# Fitting a nanobody to the surface of HisH

The target was HisH, a subunit of imidazole glycerol phosphate synthase from Streptomyces coelicolor: MTAAVPAGATGRAKKVVVFDYGFGNVRSAERALARAGADVEITRDYDKAMNADGLLVPGVGAFAACMEGLKAARGDWIVDRRLSGGRPVMGICVGMQILFSRGIEHDVEAEGLDEWPGTVGPLEADVVPHMGWNTVEAPADSQLFAGLDADARFYFVHSYAVHEWTQESHNPLIAEPRVTWSTHGKPFVAAVENGALWATQFHPEKSGDAGAQLLTNWIETL

The starting binder was a nanobody: EVQLLESGGGEVQPGGSLRLSCAASGFTFSDSNMSWYRQAPGKQREWVSVIRSGGRTFYAESVKGRFTISRDNAKNTLYLQMSSLRAEDTAVYYCAKVYGVHPFGDGSYWGQGTLVTVKP

In silico complex, binder last:
Amino acid sequence: MTAAVPAGATGRAKKVVVFDYGFGNVRSAERALARAGADVEITRDYDKAMNADGLLVPGVGAFAACMEGLKAARGDWIVDRRLSGGRPVMGICVGMQILFSRGIEHDVEAEGLDEWPGTVGPLEADVVPHMGWNTVEAPADSQLFAGLDADARFYFVHSYAVHEWTQESHNPLIAEPRVTWSTHGKPFVAAVENGALWATQFHPEKSGDAGAQLLTNWIETL
Amino acid sequence: EVQLLESGGGEVQPGGSLRLSCAASGFTFSDSNMSWYRQAPGKQREWVSVIRSGGRTFYAESVKGRFTISRDNAKNTLYLQMSSLRAEDTAVYYCAKVYGVHPFGDGSYWGQGTLVTVKP
Repeated sequence: MTAAVPAGATGRAKKVVVFDYGFGNVRSAERALARAGADVEITRDYDKAMNADGLLVPGVGAFAACMEGLKAARGDWIVDRRLSGGRPVMGICVGMQILFSRGIEHDVEAEGLDEWPGTVGPLEADVVPHMGWNTVEAPADSQLFAGLDADARFYFVHSYAVHEWTQESHNPLIAEPRVTWSTHGKPFVAAVENGALWATQFHPEKSGDAGAQLLTNWIETL
Repeated sequence: EVQLLESGGGEVQPGGSLRLSCAASGFTFSDSNMSWYRQAPGKQREWVSVIRSGGRTFYAESVKGRFTISRDNAKNTLYLQMSSLRAEDTAVYYCAKVYGVHPFGDGSYWGQGTLVTVKP
């Protein structure tokens, strides 16, 4: 480590806001991000969420309820405005699911944030929920999974998922989204890296050393 | 093949107005979210405005109240009406097809751009 550098030039930990809209394991996310080296605040404050280096959108429970809570906290506007300006957002669990166009849970259909095309629907498996540790199939060039073994395991707890990825880019100047898959019955989207928008279906904050490395990888891109 | 062709740029005096157009083809325009970005000489590319397929619009603070994004789905055309133009609005303006409202800062489809110059 070289000699001290003036404040504001280098050395400040990245500021991450865990968006507190009434849903998600916000304290667990805070602790995991802090252990990964971020300066973390749990808040729903518009300016703080907009100005953070990274915004983490957690979520647990029902898709429709999370969307209602998010909109009540103006999280739909915050996410749209951040992403339109290329500012990082990470969605976790239901926080990933609501990034898609629609969710169907039981008989309840709700519009999501529509950041990615697709519909979140029931897992097509004999055992639901998918609860426990599982592997993923990440692309070789994944930044999110960089440095992790191919057999790394992550903690999943969900009854719904996206089973298709339909977004494509054919422009050679545009990087394709990196889509990570897992399988529980049928394959489903377990993570996405798409410009400034990243997300996981699993809970990295509950995934031990592998989860910690994954969050560190995200923080390093901020 | 996605094609985005910007037009309407030019030179204008401070306080003047310009309307930019972006002719789109190769995708279902009415289902897509569309955005304007700009890049001034020596600066990083800057988000200007976005319009969702459903019509929700967002603006960068620097252009709020002066610029209006709109779309004509029958003509597959995106517009940016610029008024009260200032020297700092001088830039190449890019039309972008975005998923959601995010270009991938290093990954979205963009047009070639149209130059707007606000004379001092």

The site combined a target helix bearing Asp76, Trp77, Asp80 and Ser84, an acidic loop at Asp114 and Glu115, and stretches around Gln167 and Gly195. The binder's CDR2 loop met the acidic residues with Arg52 and Arg56, while CDR3 spread across the neighboring surface. Numbering is sequential along each chain, without an antibody scheme.

All structures and binding effects described here were calculated, not observed. Each round mutated the best binder so far, called the reference, and was judged against it.

## CDR3 across the target's loops

Round 1 put isoleucine in place of Gly107 and came out far behind in the prediction. The glycine had only grazed target Ser169, and the mutant could not be placed reliably. Perhaps the loop, as it then stood, could not accommodate a branched side chain.

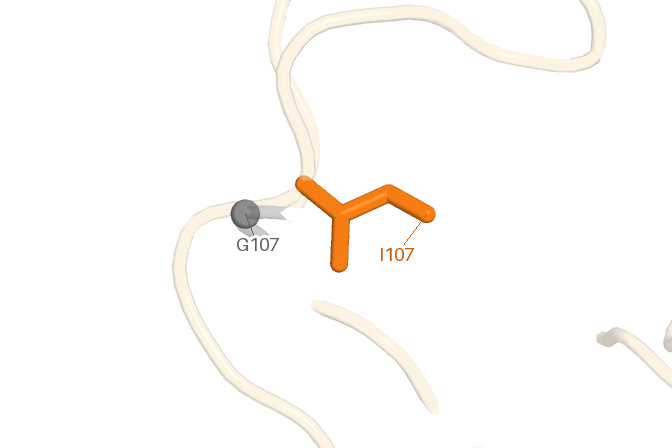
Isoleucine (orange) in place of Gly107 (gray), with the old binder laid onto the new pose; target residues, blue in close-ups, are too distant to appear here. In every panel, a dashed line is a polar contact in that particular model; only those that persist from model to model count as bonds in the text.

In round 2, serine in place of His102 was predicted to be harmless but no improvement, and was not kept. Histidine had rested against target Leu83 and Glu115, hydrogen bonding to the latter's backbone. Serine hardly reached either, but new bonds elsewhere to the backbone of target Glu168 and to His170 may have compensated.

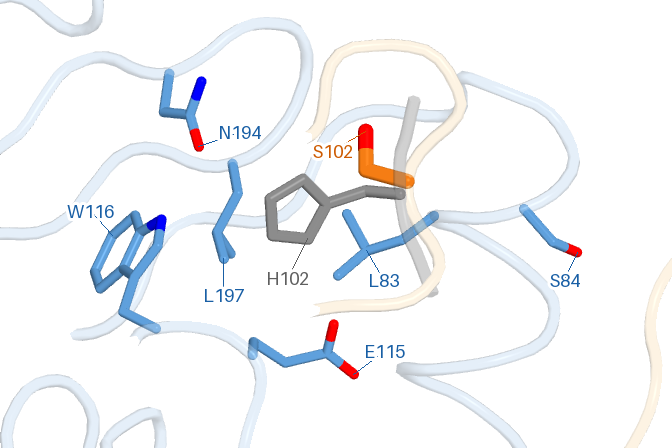
Serine in place of His102, near target Leu83, Ser84 and Glu115.

Lysine in place of Val101, in round 3, was strongly disfavored by the calculation. Valine had lain against target Asp80 and Ser84, its backbone bonded to Glu115. Lysine gave no dependable complex, suggesting that nearby acids do not guarantee room for a long, positive side chain.

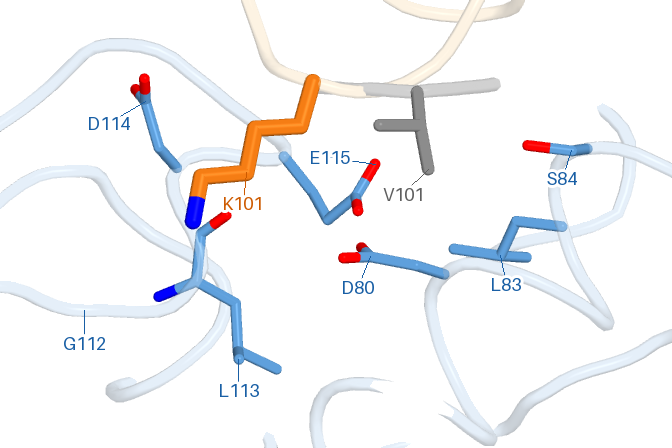
Lysine in place of Val101, near target Asp80, Ser84 and Glu115.

Round 4 put glycine in place of Asp106, which was expected to enhance affinity greatly and became the reference. Aspartate had skimmed target Ile174 and Ala175, and glycine just as lightly met Glu168, Ser169 and Ile174. Binder Arg56 gained packing against target Asp80. These contacts explain little, but removing a negative charge near an acidic surface, or letting the loop bend more freely, may have helped.

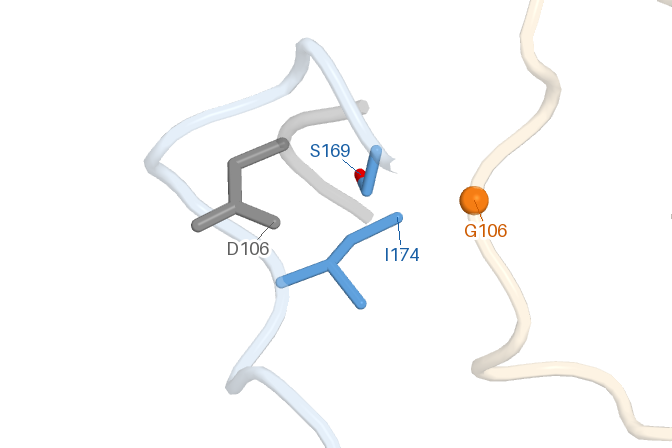
Glycine in place of Asp106, near target Ser169 and Ile174, with the old binder laid onto the new pose.

## The acidic patch and the His170 loop

With tyrosine in place of Asn33, the round 5 design was predicted to bind far worse. This CDR1 asparagine had hydrogen bonded to target Asp114, and no trustworthy pose emerged without it. A large ring probably could not stand in for the compact amide.

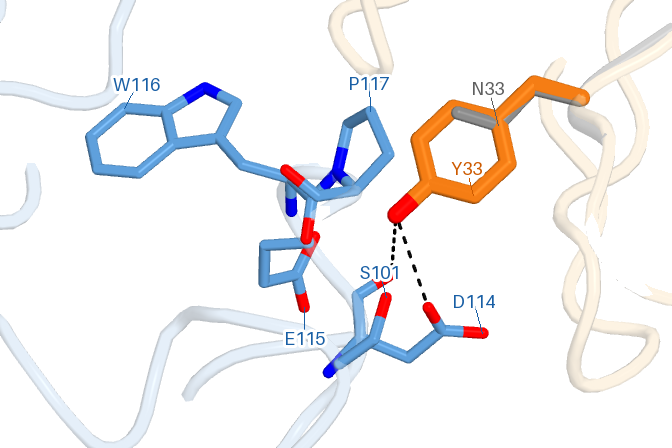
Tyrosine in place of Asn33, near target Asp114 to Pro117, with the old binder laid onto the new pose.

Alanine in place of Gly107 left the prediction about level in round 6, so glycine stayed. Light contact with target Ser169 and His170 became a bond between the backbones of binder Ala107 and target His170, while binder Trp47 lost its packing on target Ser84. An added hydrogen bond need not bring a net gain.

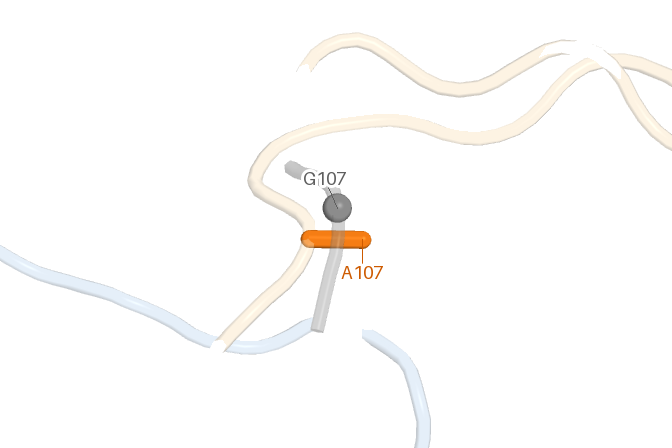
Alanine in place of Gly107, with no target residue close enough to draw.

Round 7, valine in place of Arg56, was predicted to be harmful. Arginine had formed salt bridges with target Asp76 and Asp80 and leaned on Trp77. Valine held no lasting contact, presumably being too short to reach the helix and lacking a charge to attract it.

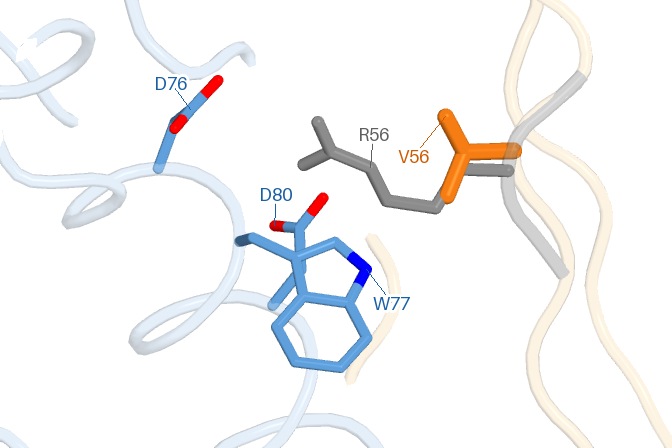
Valine in place of Arg56, with target Asp76, Trp77 and Asp80.

Phenylalanine in place of Ser108 came out behind in round 8's prediction. Serine had merely brushed target His170, whereas phenylalanine bonded to it backbone to backbone and packed against target Ile174. These added contacts do not explain the setback.

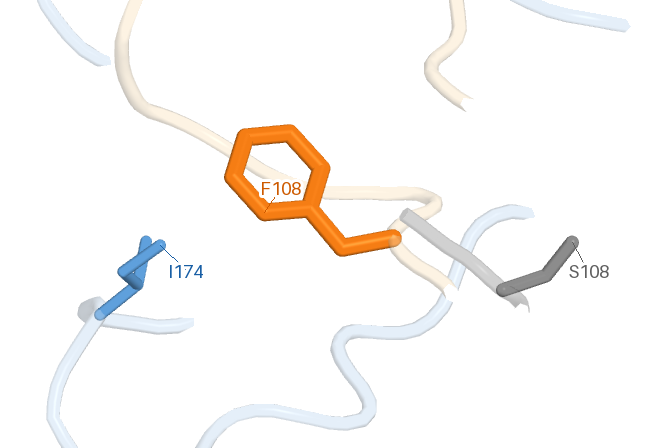
Phenylalanine in place of Ser108, beside target Ile174.

In round 9, glutamine in place of Phe58 was expected to reduce affinity sharply. Glutamine kept the ring's contacts with target Asp80, Arg81 and Ser84 and added a hydrogen bond to Asp80. However, binder Asn33 lost its bond to target Asp114, and binder Arg52 its bond to target Leu113. The flat, rigid ring may have helped keep these neighbors seated.

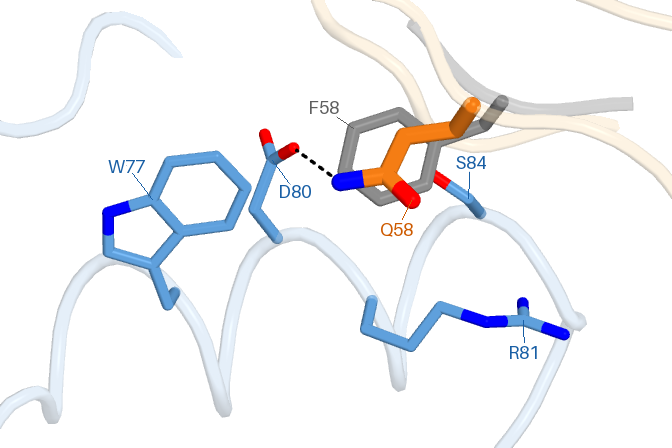
Glutamine in place of Phe58, with target Trp77, Asp80, Arg81 and Ser84.

## Along the CDR3 loop

Round 10 combined tyrosine in place of Phe104, alanine in place of Gly105 and isoleucine in place of Gly107. The calculation slightly favored the trio, which became the reference. All three positions had been loosely engaged at most. Now Tyr104 lay against target Ile174 and Gly195, and the backbones of Tyr104, Ala105 and Ile107 bonded to target Asn194, Asn171 and His170, respectively. No single mutation can take the credit, but the contrast with round 1 suggests that tolerance for Ile107 depended on its neighbors, now including Gly106.

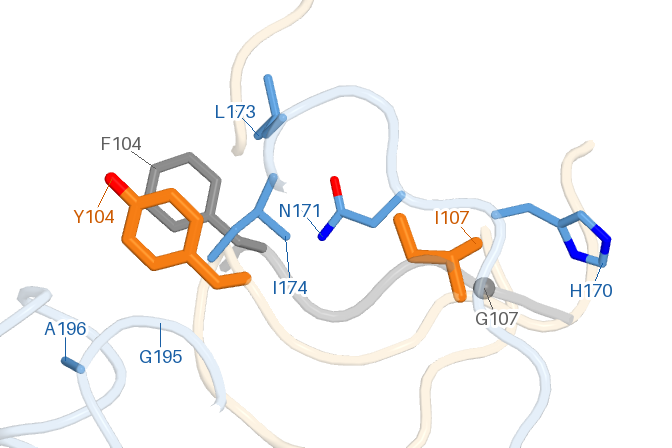
Tyrosine in place of Phe104 and isoleucine in place of Gly107, near target His170, Asn171, Ile174 and Gly195.

Round 11 combined asparagine in place of both Gly100 and Val101 with histidine in place of Ile107, and was predicted to bind far worse. The reference had used Val101 against target Asp80 and Ile107 against target Asn171, with Gly100 just reaching the acidic loop. The more polar variant found no convincing pose, and the blame cannot be divided.

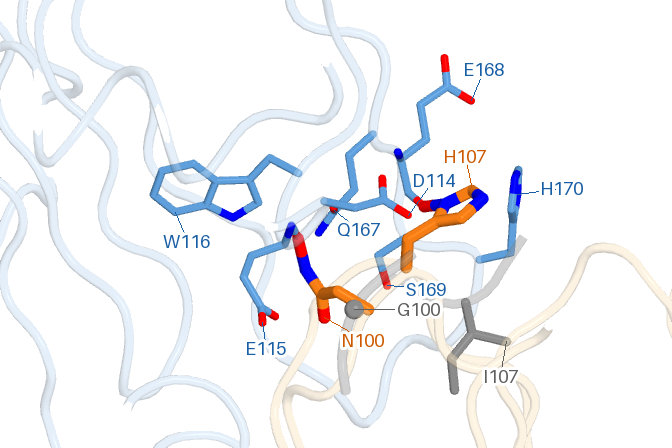
Histidine in place of Ile107 and asparagine in place of Gly100, near target Asp114, Glu115 and His170.

Alanine in place of Ile107, in round 12, was computed to be roughly neutral, and isoleucine stayed. Bonds to target His170 and packing on Asn171 gave way to a backbone bond to Ser169. The larger side chain therefore seemed dispensable.

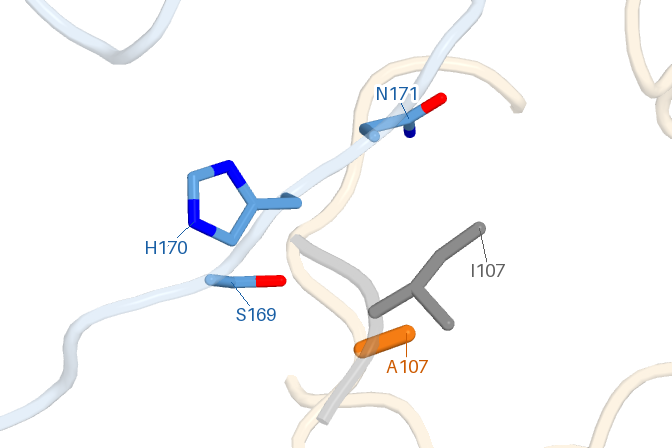
Alanine in place of Ile107, with target Ser169, His170 and Asn171.

## Around the target's Asp80 and Ser84

Tyrosine in place of Val101 fell far behind in the prediction for round 13. It preserved valine's contacts with target Asp80 and Glu115 and added a backbone bond to Ser84, but binder Asn33 and Arg56 lost hydrogen bonds to target Asp114 and Asp76. As with lysine, extra size may have disturbed a close fit.

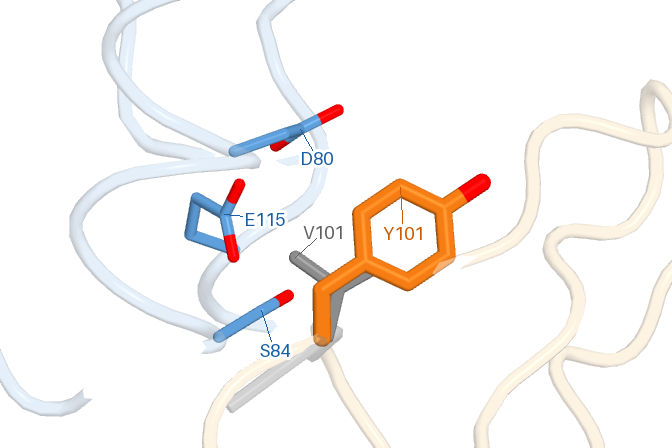
Tyrosine in place of Val101, with target Asp80, Ser84 and Glu115.

Round 14 brought threonine in place of Asn33, methionine in place of Phe58 and asparagine in place of Ala105, a set the calculation strongly disfavored. The original residues had engaged target Asp114, the helix and Asn171, respectively. With no reliable complex to inspect, any of the mutations could have been responsible.

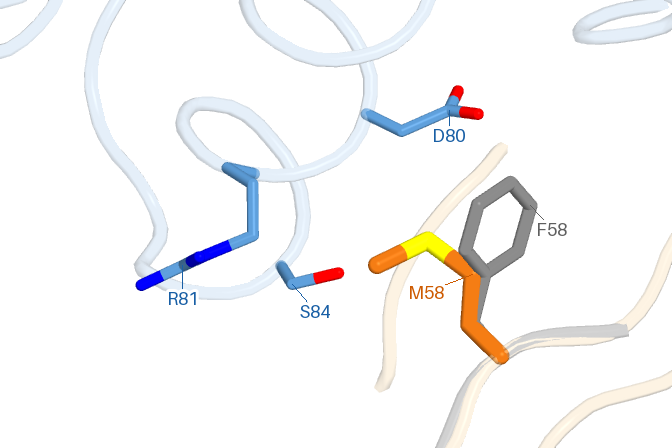
Methionine in place of Phe58, near target Asp80, Arg81 and Ser84, with the old binder laid onto the new pose.

In round 15, glycine in place of Arg52 was predicted to be very harmful. Arginine had made salt bridges with target Asp80, Asp114 and Glu115 and bonded to the backbone of Leu113 and Asp114. Glycine retained none of this, and binder Asn33 and Arg56 also lost contacts. The broad, positive tip of arginine apparently anchored the binder between helix and loop.

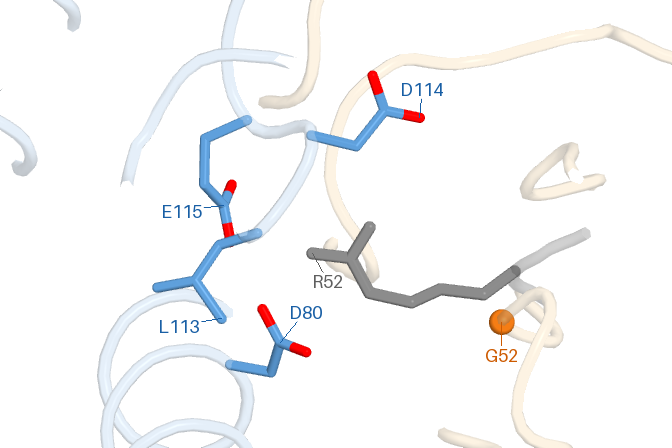
Glycine in place of Arg52, with target Asp80, Leu113, Asp114 and Glu115.

Tryptophan in place of Pro103, in round 16, was expected to reduce affinity greatly. Proline had sat against target Ser84, its backbone bonded to Asn171. Tryptophan only skimmed target residues 83 to 86, and binder Asn33 and Arg52 both lost their bonds to target Asp114. Proline's compact ring may have set a loop shape that those contacts needed.

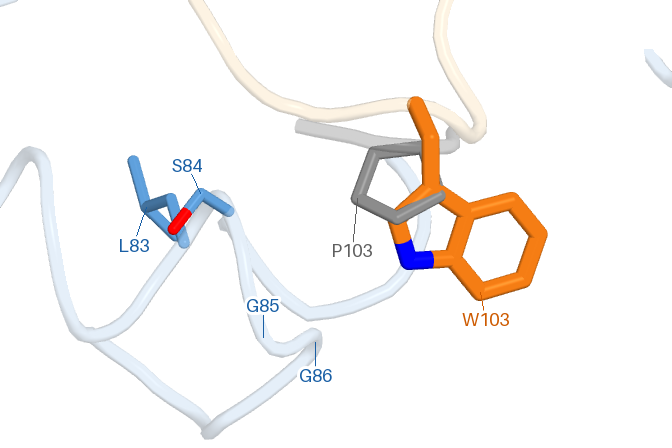
Tryptophan in place of Pro103, with target Leu83 to Gly86.

## The CDR3 tip near the target's Gly195

Round 17 put leucine in place of Tyr104, came out slightly ahead in the prediction and was carried forward. Leucine gave up tyrosine's contacts with target Asn194 and Gly195 and only brushed Ile174. Meanwhile, binder Arg52, Tyr99 and Val101 gained packing on target Asp80, Glu168 and Ser84, so the smaller residue may have let others settle.

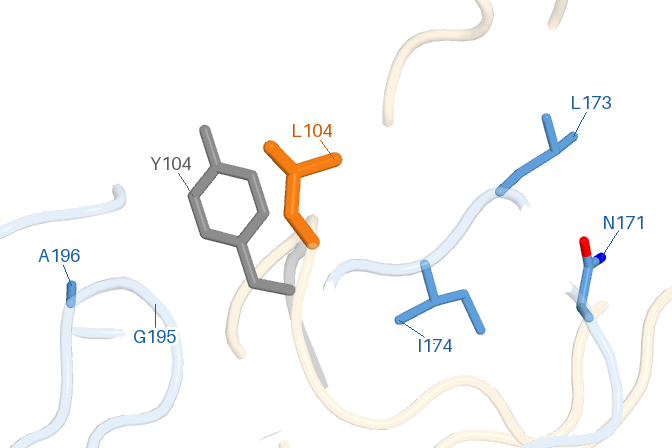
Leucine in place of Tyr104, near target Leu173, Ile174 and Gly195.

With serine in place of His102, the round 18 design was predicted to bind better and became the reference. Histidine had packed against target Leu83 and Gly195. Serine kept the Leu83 contact and bonded through its backbone to target Glu115, while binder Leu104 took over the packing on Gly195. The same mutation had been neutral in round 2, so its value probably depended on the remodelled loop.

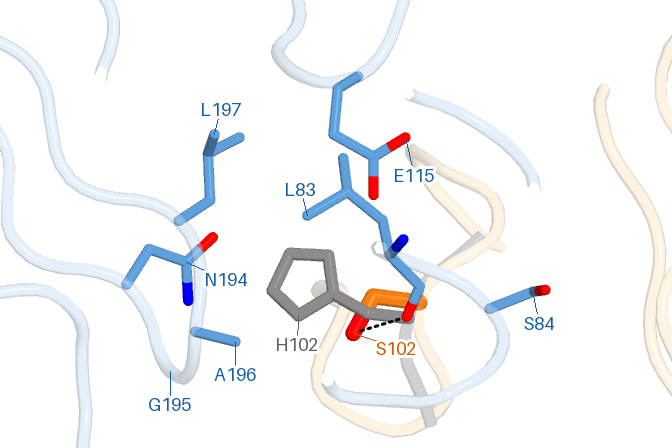
Serine in place of His102, near target Leu83, Glu115 and Gly195.

## The whole interface

The best design carried Ser102, Leu104, Ala105, Gly106 and Ile107, all in CDR3. It had a confidently modelled interface and was predicted to bind far better than the start.

Its sequence was: EVQLLESGGGEVQPGGSLRLSCAASGFTFSDSNMSWYRQAPGKQREWVSVIRSGGRTFYAESVKGRFTISRDNAKNTLYLQMSSLRAEDTAVYYCAKVYGVSPLAGISYWGQGTLVTVKP

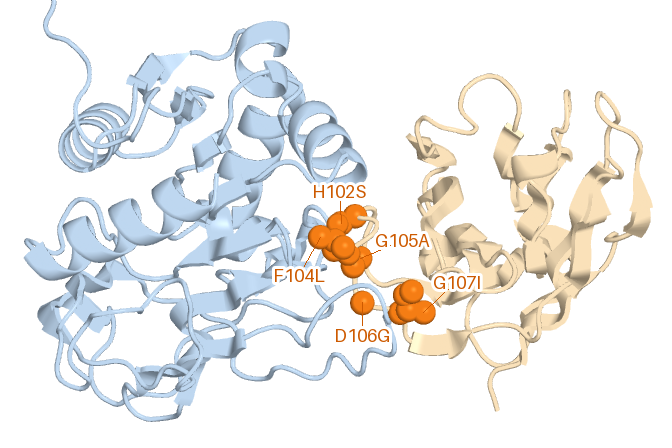
The final complex, with the target pale blue, the binder pale orange and side chains that differ from the start as orange spheres.

Against this target's acidic patch, the predictions favored arginines at binder positions 52 and 56, supported by a small hydrogen bonding amide at 33 and an aromatic ring at 58. In CDR3, Tyr99 rested on target Pro117, Gln167 and Glu168, and the preferred residues beyond it were compact: valine at 101, serine at 102 and proline at 103. Leucine had a slight edge over tyrosine at 104, and glycine a large one over aspartate at 106. Positions 105 and 107 engaged the target's His170 loop mainly through their backbones, and alanine or isoleucine served about equally at 107 in the remodelled loop.

The predictions argued against removing either arginine, putting glutamine at 58, or adding bulk at 33, 101, 103 or 108. They favored a CDR3 that fitted its own part of the surface while leaving the binder's hold on target Asp80, Asp114 and Glu115 in place.